Designing a minibinder against a heptose bisphosphate phosphatase

A tryptophan sits on a beta strand of D,D-heptose 1,7-bisphosphate phosphatase from Actinomycetes, with helices nearby. This enzyme is our target, and a 63-residue minibinder is modelled with its first strand paired alongside that tryptophan. Every structure and binding outcome here comes from computation, not experiment.

The target sequence: MLFDRDGTLIRDVPYNSDPNLVEPVPGARRALDRLRRAGLPMGIVSNQSGVAKGIISPEALGEVNARVEELLGPFDVWAVCPHDDGDGCECRKPAPGLVVRAARTLGVAPGDCVVIGDIGRDVAAAHAAGARAILVPTAVTLPEEVAAAPEVAPDLGAAVDMVLDGAGVGTPREGDEGGLAGQGGGADGAA

The starting binder: MRLFLQFSGGVLFDFYEDERGEEQIRVILRPGFRPTPRLLAILAREPEQLEALERKLAEEAAQ

Predicted starting complex, target first:
């Protein structure tokens, strides 16, 4: 499981360098704990152009991220792009570099990842890496981003439902044999 | 030139290219940092990051 940070897990504060301004999205802890109980590896993929702009020091970024860990952690890895739009890097979303790198550190294929974010570049980064994406829109998410996303959830809890229902955690399809052993992951694996 | 940032278990790994074009890792620790088994399990797949962390811890112990 891979998440965007700002607008998805915590309230978006542009160029935040103050750990005291970290505010979890309502229900975020509960949603993340459901995934942890299912045994899913957890990571974050985040663009932080404030680093390239000199607005956020690496040290201050570490303090903000540590505060997010206190409130919503643990996460196994955070893949962070420090670049601005004009820097020509391979990691800044919508490029796939953050998703690919986070998947490698988690020991999973990018195609086995689900990326949850609040804007179109999160979806685009996931698809560019061959990953699944679920958009959880905010008030600032563009209507065209919502319309273009293959999977949209109204909140994190609903996004987690979509992951756990489709993850094949041993929920059998109705079998011809009437149930107890009659089963497989069959045609219900559309997700 | 900064290449990439990674954060794991309270450690920030700052990947950069030095003046000779070689990739380096700067490790940034918070006060009171202690390695955890979870972090070490993650870094088992990342030997260069583990080595960088070990060097940083040794440097701080010498101060």
């Amino acid at each position: 499981m891979l998440f965007d940070r700002d607008g998805t897990l915590i309230r978006d504060v542009p160029y935040n360098s103050d750990p005291n301004l970290v505010e979890p999205v309502p229900g975020a802890r509960r949603a993340l704990d459901r995934l942890r109980r299912a045994g899913l590896p957890m990571g974050i993929v985040s663009n932080q152009s404030g680093v390239a702009k000199g607005i956020i020091s690496p040290e201050a970024l570490g303090e903000v991220n540590a505060r997010v860990e206190e409130l919503l952690g643990p996460f196994d890895v955070w893949a962070v792009c420090p670049h601005d739009d004009g820097d020509g890097c391979e990691c800044r979303k919508p490029a796939p570099g953050l998703v690919v790198r986070a998947a490698r550190t988690l020991g999973v294929a990018p195609g086995d990842c689900v990326v949850i974010g609040d804007i179109g570049r999160d979806v685009a980064a996931a698809h560019a890496a061959g990953a699944r994406a679920i958009l959880v829109p905010t008030a600032v998410t563009l209507p065209e981003e919502v319309a273009a996303a293959p999977e949209v959830a109204p909140d994190l809890g609903a996004a987690v439902d979509m992951v756990l229902d489709g993850a094949g955690v041993g929920t059998p399809r109705e079998g011809d044999e009437g149930g107890l052993a009659g089963q497989g992951g069959g045609a219900d694996g559309a997700a | 030139m900064r290449l990439f940032l990674q954060f794991s278990g309270g450690v920030l790994f700052d990947f950069y290219e030095d003046e000779r074009g070689e990739e380096q890792i700067r490790v940034i620790l918070r006060p009171g940092f202690r390695p955890t088994p979870r972090l070490l399990a993650i870094l088992a797949r990342e030997p260069e990051q583990l080595e960088a962390l070990e060097r940083k811890l040794a440097e701080e112990a010498a101060q």

Each design mutates the parent, meaning the best binder so far.

Is binding weaker or stronger after changing phenylalanine 7 to aspartate and arginine 30 to glutamate? Much weaker, by prediction. The parent's Phe7 rests against target Gly62, Asn65, Ala66 and Trp78, while its Arg30 forms a salt bridge with target Glu63. The variant cannot be reliably placed. Burying a charge and bringing two acids together could each be responsible.

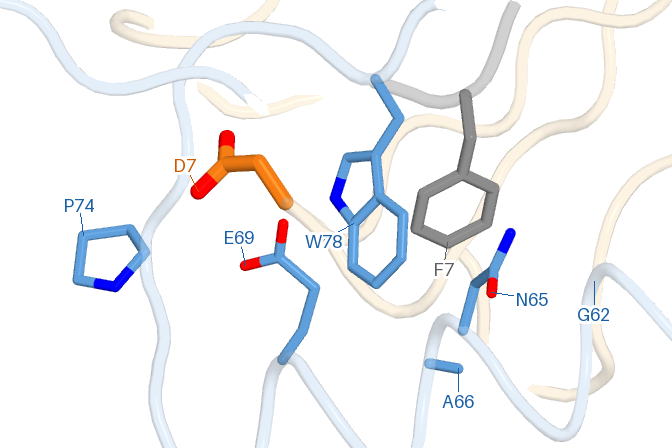
Phenylalanine 7 to aspartate, laid onto the parent's pose, with the old side chain gray, the new one orange, and target Gly62, Asn65, Ala66 and Trp78 blue. Throughout, dashed lines are the polar contacts of just the one model drawn; a bond that most other predictions lack is treated as absent in the text.

What is the effect of serine 8 to proline with glutamate 51 to arginine? Very favourable: predicted binding improves greatly, and this becomes the parent. Ser8, in a loop, hydrogen bonds to the backbone of target Asp76, whereas Pro8 lies against target Glu69 and Phe75. The pose shifts, bringing binder Met1 to target Cys91 and Gly97, and taking binder Phe4 off target Ala79, Cys91 and Leu98. Position 51 makes no lasting contact, but neither mutation can be credited alone.

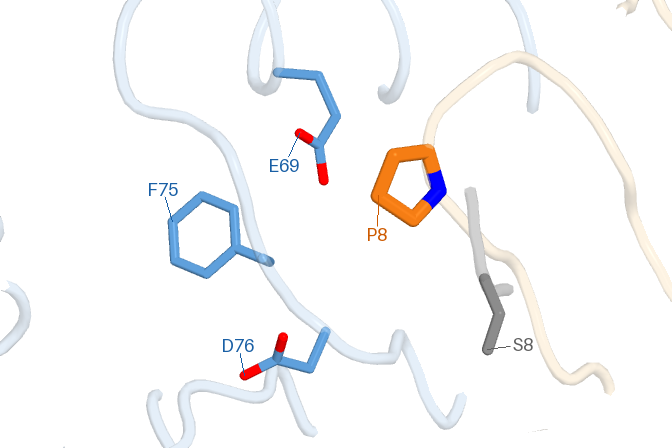
Serine 8 to proline near target Glu69, Phe75 and Asp76, with the old binder laid onto the new pose.

How do phenylalanine 4 to alanine and glutamate 46 to aspartate affect the bound state? It is predicted to be severely destabilised. In the shifted parent, Phe4 nestles among target Val51, Pro58, Leu61, Val80 and Pro82, and Glu46 pairs with target Arg104. No convincing pose remains, plausibly because alanine leaves that hydrophobic pocket empty, though the shorter acid may contribute.

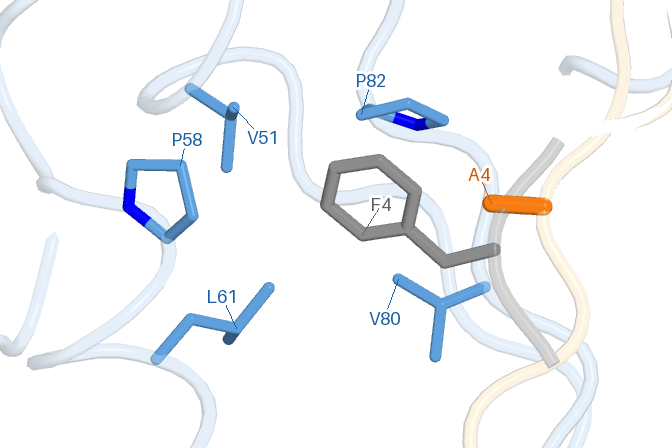
Phenylalanine 4 to alanine among target Val51, Pro58, Leu61, Val80 and Pro82.

Suppose we change arginine 38 to asparagine and glutamine 49 to methionine: what happens? Binding is expected to improve, and both mutations carry forward. On the binder's first helix, Asn38 trades a salt bridge with target Asp76 for a hydrogen bond to its backbone. Position 49 only grazes target Arg101 either way. The shorter residue 38 may seat the helix better, since binder Ile42 now reaches target Thr105 and binder Glu46 pairs with target Arg101.

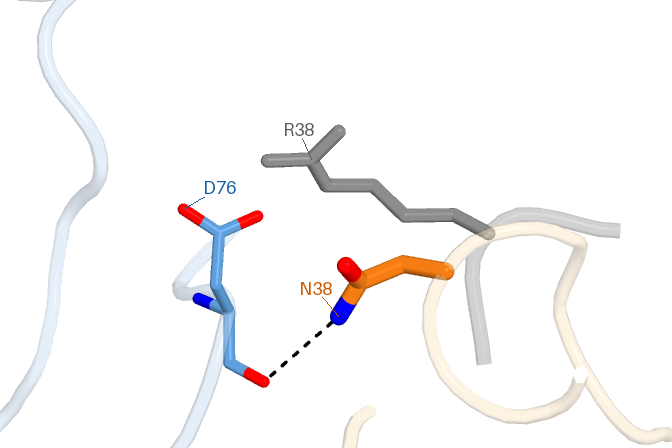
Arginine 38 to asparagine beside target Asp76.

After phenylalanine 4 to leucine and isoleucine 42 to arginine, how well does the design bind? Far less well, the prediction says. Leu4 keeps its backbone bond to target Val80 but misses Val51, Pro58 and Leu61. Arg42 leaves target Thr105 for a salt bridge with Asp76, which apparently cannot make up for the lost packing.

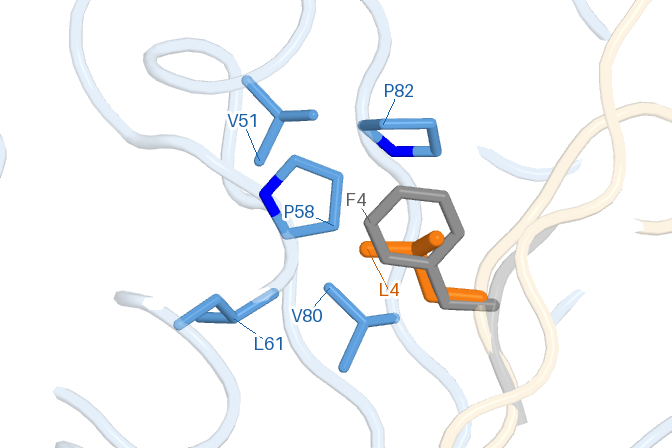
Phenylalanine 4 to leucine with target Val51, Pro58, Leu61, Val80 and Pro82.

Would arginine 30 to asparagine and glutamate 46 to glutamine raise or lower binding? They are predicted to lower it. In the parent, these loop residues form salt bridges, Arg30 with target Glu63 and Glu46 with target Arg101 and Arg104. The neutral amides only brush the surface, suggesting that complementary charge helps at one or both positions.

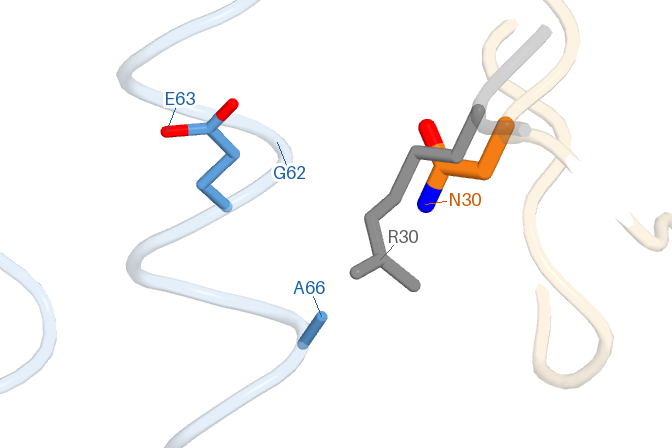
Arginine 30 to asparagine near target Gly62, Glu63 and Ala66.

Weaker or stronger with phenylalanine 4 to glycine? Much weaker in the model, with no reliable pose. This single mutation isolates position 4. Glycine offers the target's pocket no side chain, and its flexibility may also loosen the strand pairing with target Val80.

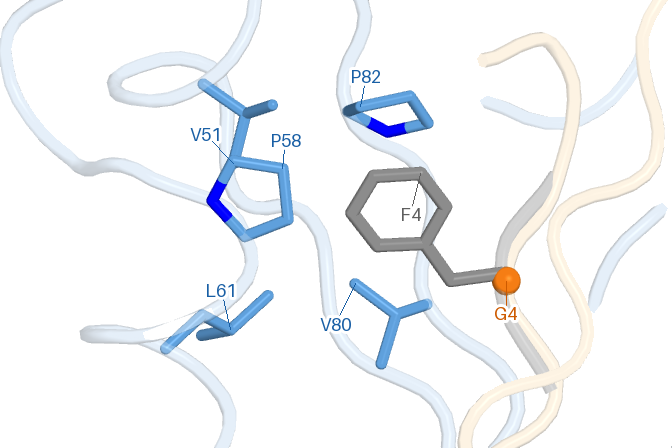
Phenylalanine 4 to glycine among target Val51, Pro58, Leu61, Val80 and Pro82.

What effect do leucine 5 to valine and isoleucine 28 to valine have? A very unfavourable one on computed binding. Val5 still meets target Arg101 but loses Ala79. On the binder's third strand, Val28 loses target Pro58 and scarcely reaches Glu59. Binder Asn38 also lets go of target Asp76, so these small truncations may disturb the wider fit.

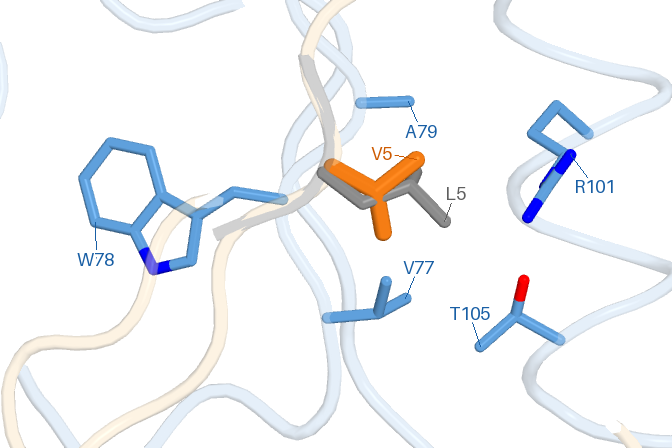
Leucine 5 to valine near target Val77, Trp78, Ala79, Arg101 and Thr105.

What does phenylalanine 15 to alanine do to the bound state? It strongly destabilises the modelled complex. Direct contacts do not explain this, since Phe15, on the binder's second strand, only skims target Arg101. Binder Arg2 and Pro8 both lose contacts, hinting that the ring supports the binder's own shape.

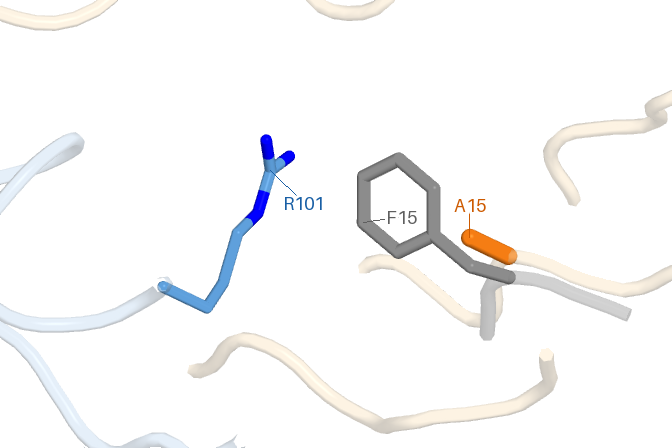
Phenylalanine 15 to alanine beside target Arg101.

What if we introduce arginine 30 to phenylalanine and glutamate 46 to aspartate? Little change is predicted, and the parent stays. Phe30 gives up a salt bridge but lies along target Glu59, Gly62 and Glu63. Asp46 pairs with target Arg101 but not Arg104, and binder Gln6 gains a backbone partner in target Gly62. The new contacts may offset the lost charge pairs.

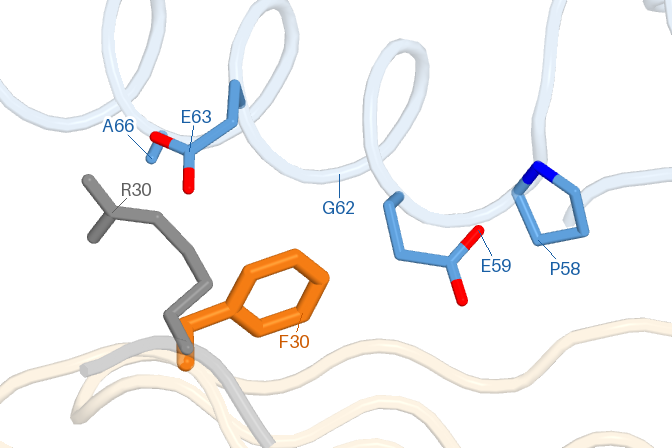
Arginine 30 to phenylalanine near target Pro58, Glu59, Gly62, Glu63 and Ala66.

How well does the binder hold after leucine 3 to alanine and proline 8 to leucine? Much less well, by computation. The parent's Leu3 touches target Cys91 and Arg101, and its Pro8 touches target Glu69 and Phe75. Altering both ends of the strand leaves no trustworthy pose, and either mutation could be the cause.

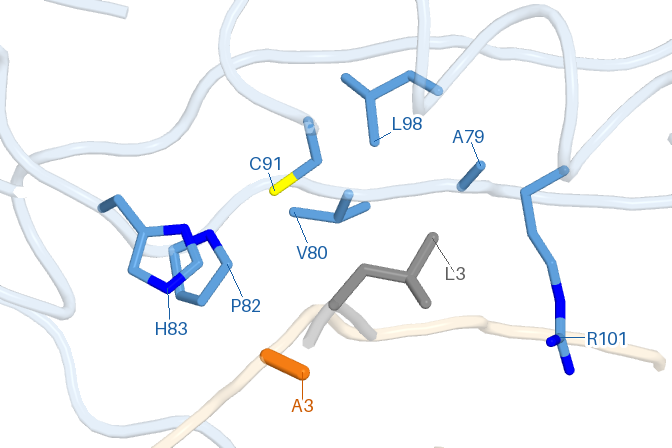
Leucine 3 to alanine with target residues including Cys91, Leu98 and Arg101.

Should proline 8 to serine raise or lower binding? Raise it, according to the prediction, and this reversion becomes the parent. Ser8 now hydrogen bonds to target Glu69 and the backbone of Phe75, bonds that proline cannot donate. The earlier gain therefore seems not to need proline, at least in this background, although the contacts reveal no role for binder Arg51.

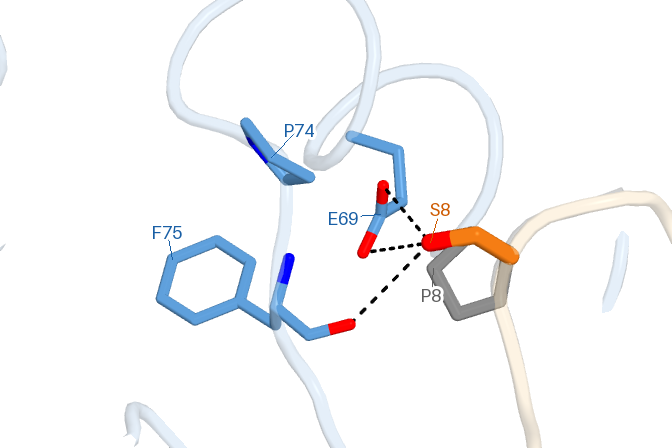
Proline 8 to serine beside target Glu69, Pro74 and Phe75.

Is the binder weaker or stronger with arginine 26 to lysine and arginine 45 to glutamate? Neither: predicted binding is about the same, and the parent is kept. Position 26 loses a glancing touch on target Pro58, and position 45 loses its hydrogen bond to the backbone of target Thr105. Both interactions look dispensable.

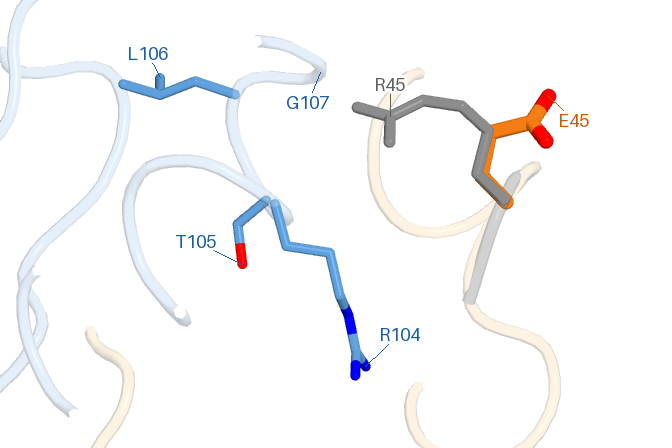
Arginine 45 to glutamate near target Arg104, Thr105, Leu106 and Gly107.

What is the effect of leucine 5 to methionine? Very unfavourable: predicted binding suffers badly. Leu5 sits against target Ala79 and Arg101, but Met5 moves to target Pro58, Val80 and Pro82, bonding to the Val80 backbone as the parent's Phe4 does. This suggests that the strand slips by one residue. Binder Glu46 also loses target Arg104.

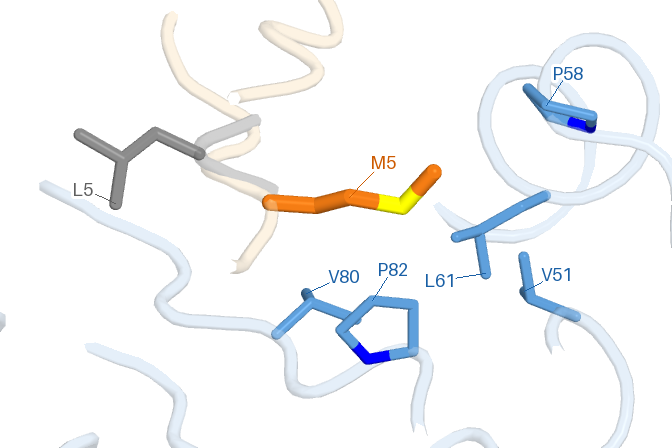
Leucine 5 to methionine near target Pro58, Val80 and Pro82, with the old binder laid onto the new pose.

How does the bound state respond to arginine 2 to tyrosine and leucine 3 to lysine? It is heavily destabilised in the model. Tyr2 lacks arginine's hydrogen bonds to the backbone of target Asp87 and Gly88, and Lys3 loses leucine's snug fit against target Cys91, Leu98 and Arg101. A positive charge probably suits that greasy, arginine-edged patch poorly. Binder Met1 comes away too.

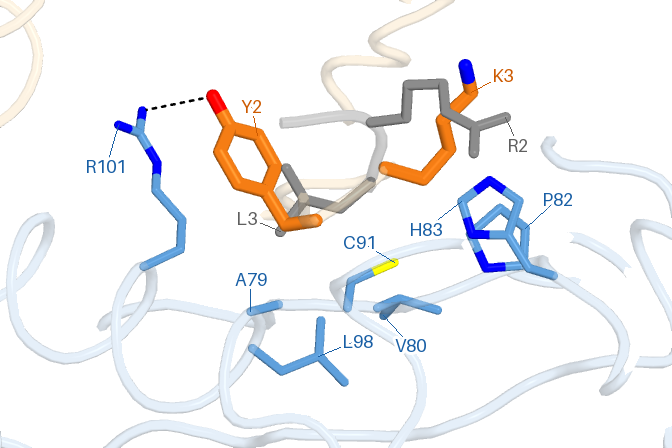
Leucine 3 to lysine and arginine 2 to tyrosine near target His83, Cys91, Leu98 and Arg101.

Suppose we mutate glutamine 6 to arginine and phenylalanine 7 to isoleucine: what follows? Binding is expected to weaken sharply. The parent's Gln6 hydrogen bonds to target Asn65 and pairs backbones with Trp78, while its Phe7 covers target Val77 and Thr105. The variant finds no dependable pose, perhaps because arginine crowds the site or isoleucine cannot replace the ring.

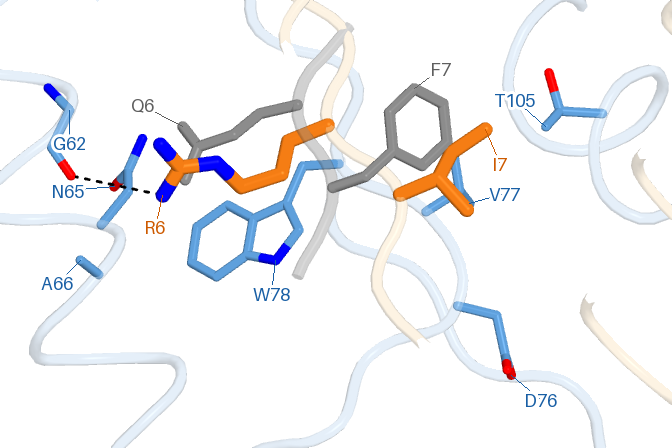
Glutamine 6 to arginine and phenylalanine 7 to isoleucine near target Asn65, Val77, Trp78 and Thr105.

After phenylalanine 15 to aspartate and arginine 45 to glutamine, how well does it bind? Far less well, by prediction. Neither new residue holds the target, and binder Arg2 swaps target Asp87, Gly88 and Cys89 for His83. Since another design tolerates losing Arg45, while alanine at 15 is costly alone, the missing ring is the likelier cause.

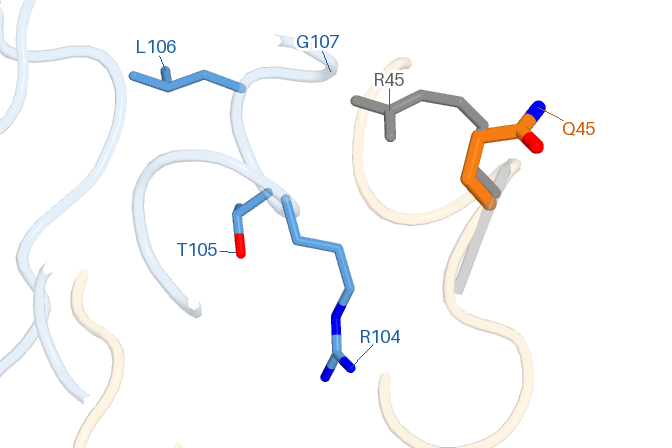
Arginine 45 to glutamine near target Arg104, Thr105, Leu106 and Gly107.

Would phenylalanine 4 to leucine alone raise or lower binding? It is predicted to lower it greatly. Leu4 again keeps target Val80 and Pro82 but loses Val51, Pro58 and Leu61, this time with binder Ile42 intact. Hydrophobicity seems insufficient without the reach of the ring.

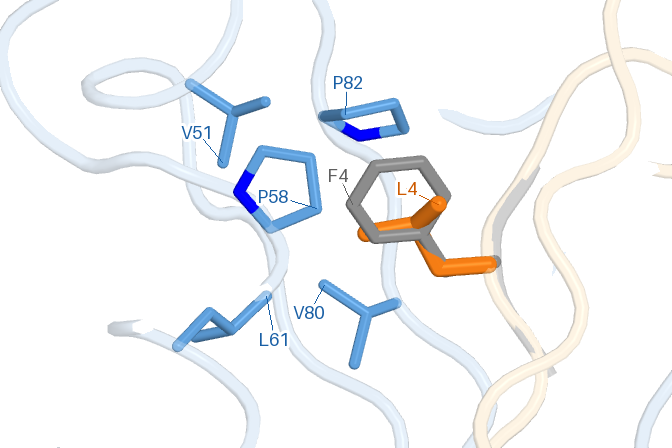
Phenylalanine 4 to leucine among target Val51, Pro58, Leu61, Val80 and Pro82.

The best design is the one that restores Ser8, and it is predicted to bind far better than the start, with a confidently modelled interface. It carries arginine 38 to asparagine, glutamine 49 to methionine and glutamate 51 to arginine.

Its sequence: MRLFLQFSGGVLFDFYEDERGEEQIRVILRPGFRPTPNLLAILAREPEMLRALERKLAEEAAQ

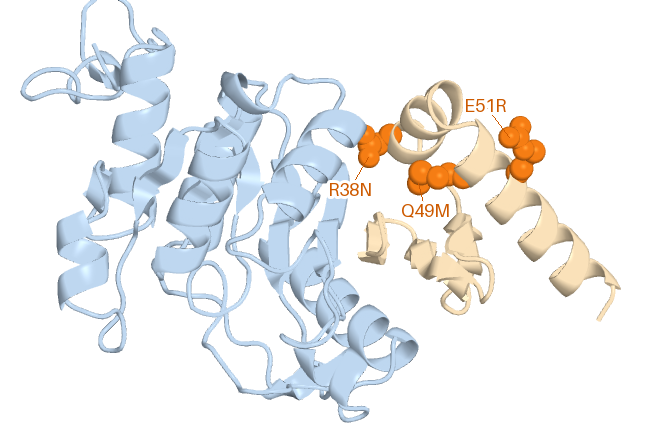
The final complex, with the target pale blue, the binder pale orange, and side chains that differ from the start as orange spheres.

What does this target want? The predictions favour a binder strand paired with target Trp78 and Val80, with phenylalanine at position 4 filling the pocket lined by target Val51, Pro58 and Leu61. They prefer leucine at 5 and a hydrogen-bonding serine at 8. Paired mutations also support arginine at 2 for backbone bonds, hydrophobic leucine at 3 and isoleucine at 28, polar glutamine at 6 and phenylalanine at 7.

Farther out, the predictions favour keeping binder Phe15, and Asn38 together with Met49. Binder Arg30 and Glu46 complement the target's charges, though phenylalanine and aspartate together serve about as well. The changes to avoid, on these predictions, are shrinking position 4, removing the ring at 15, putting neutral amides at both 30 and 46, and adding charge to the pairing strand.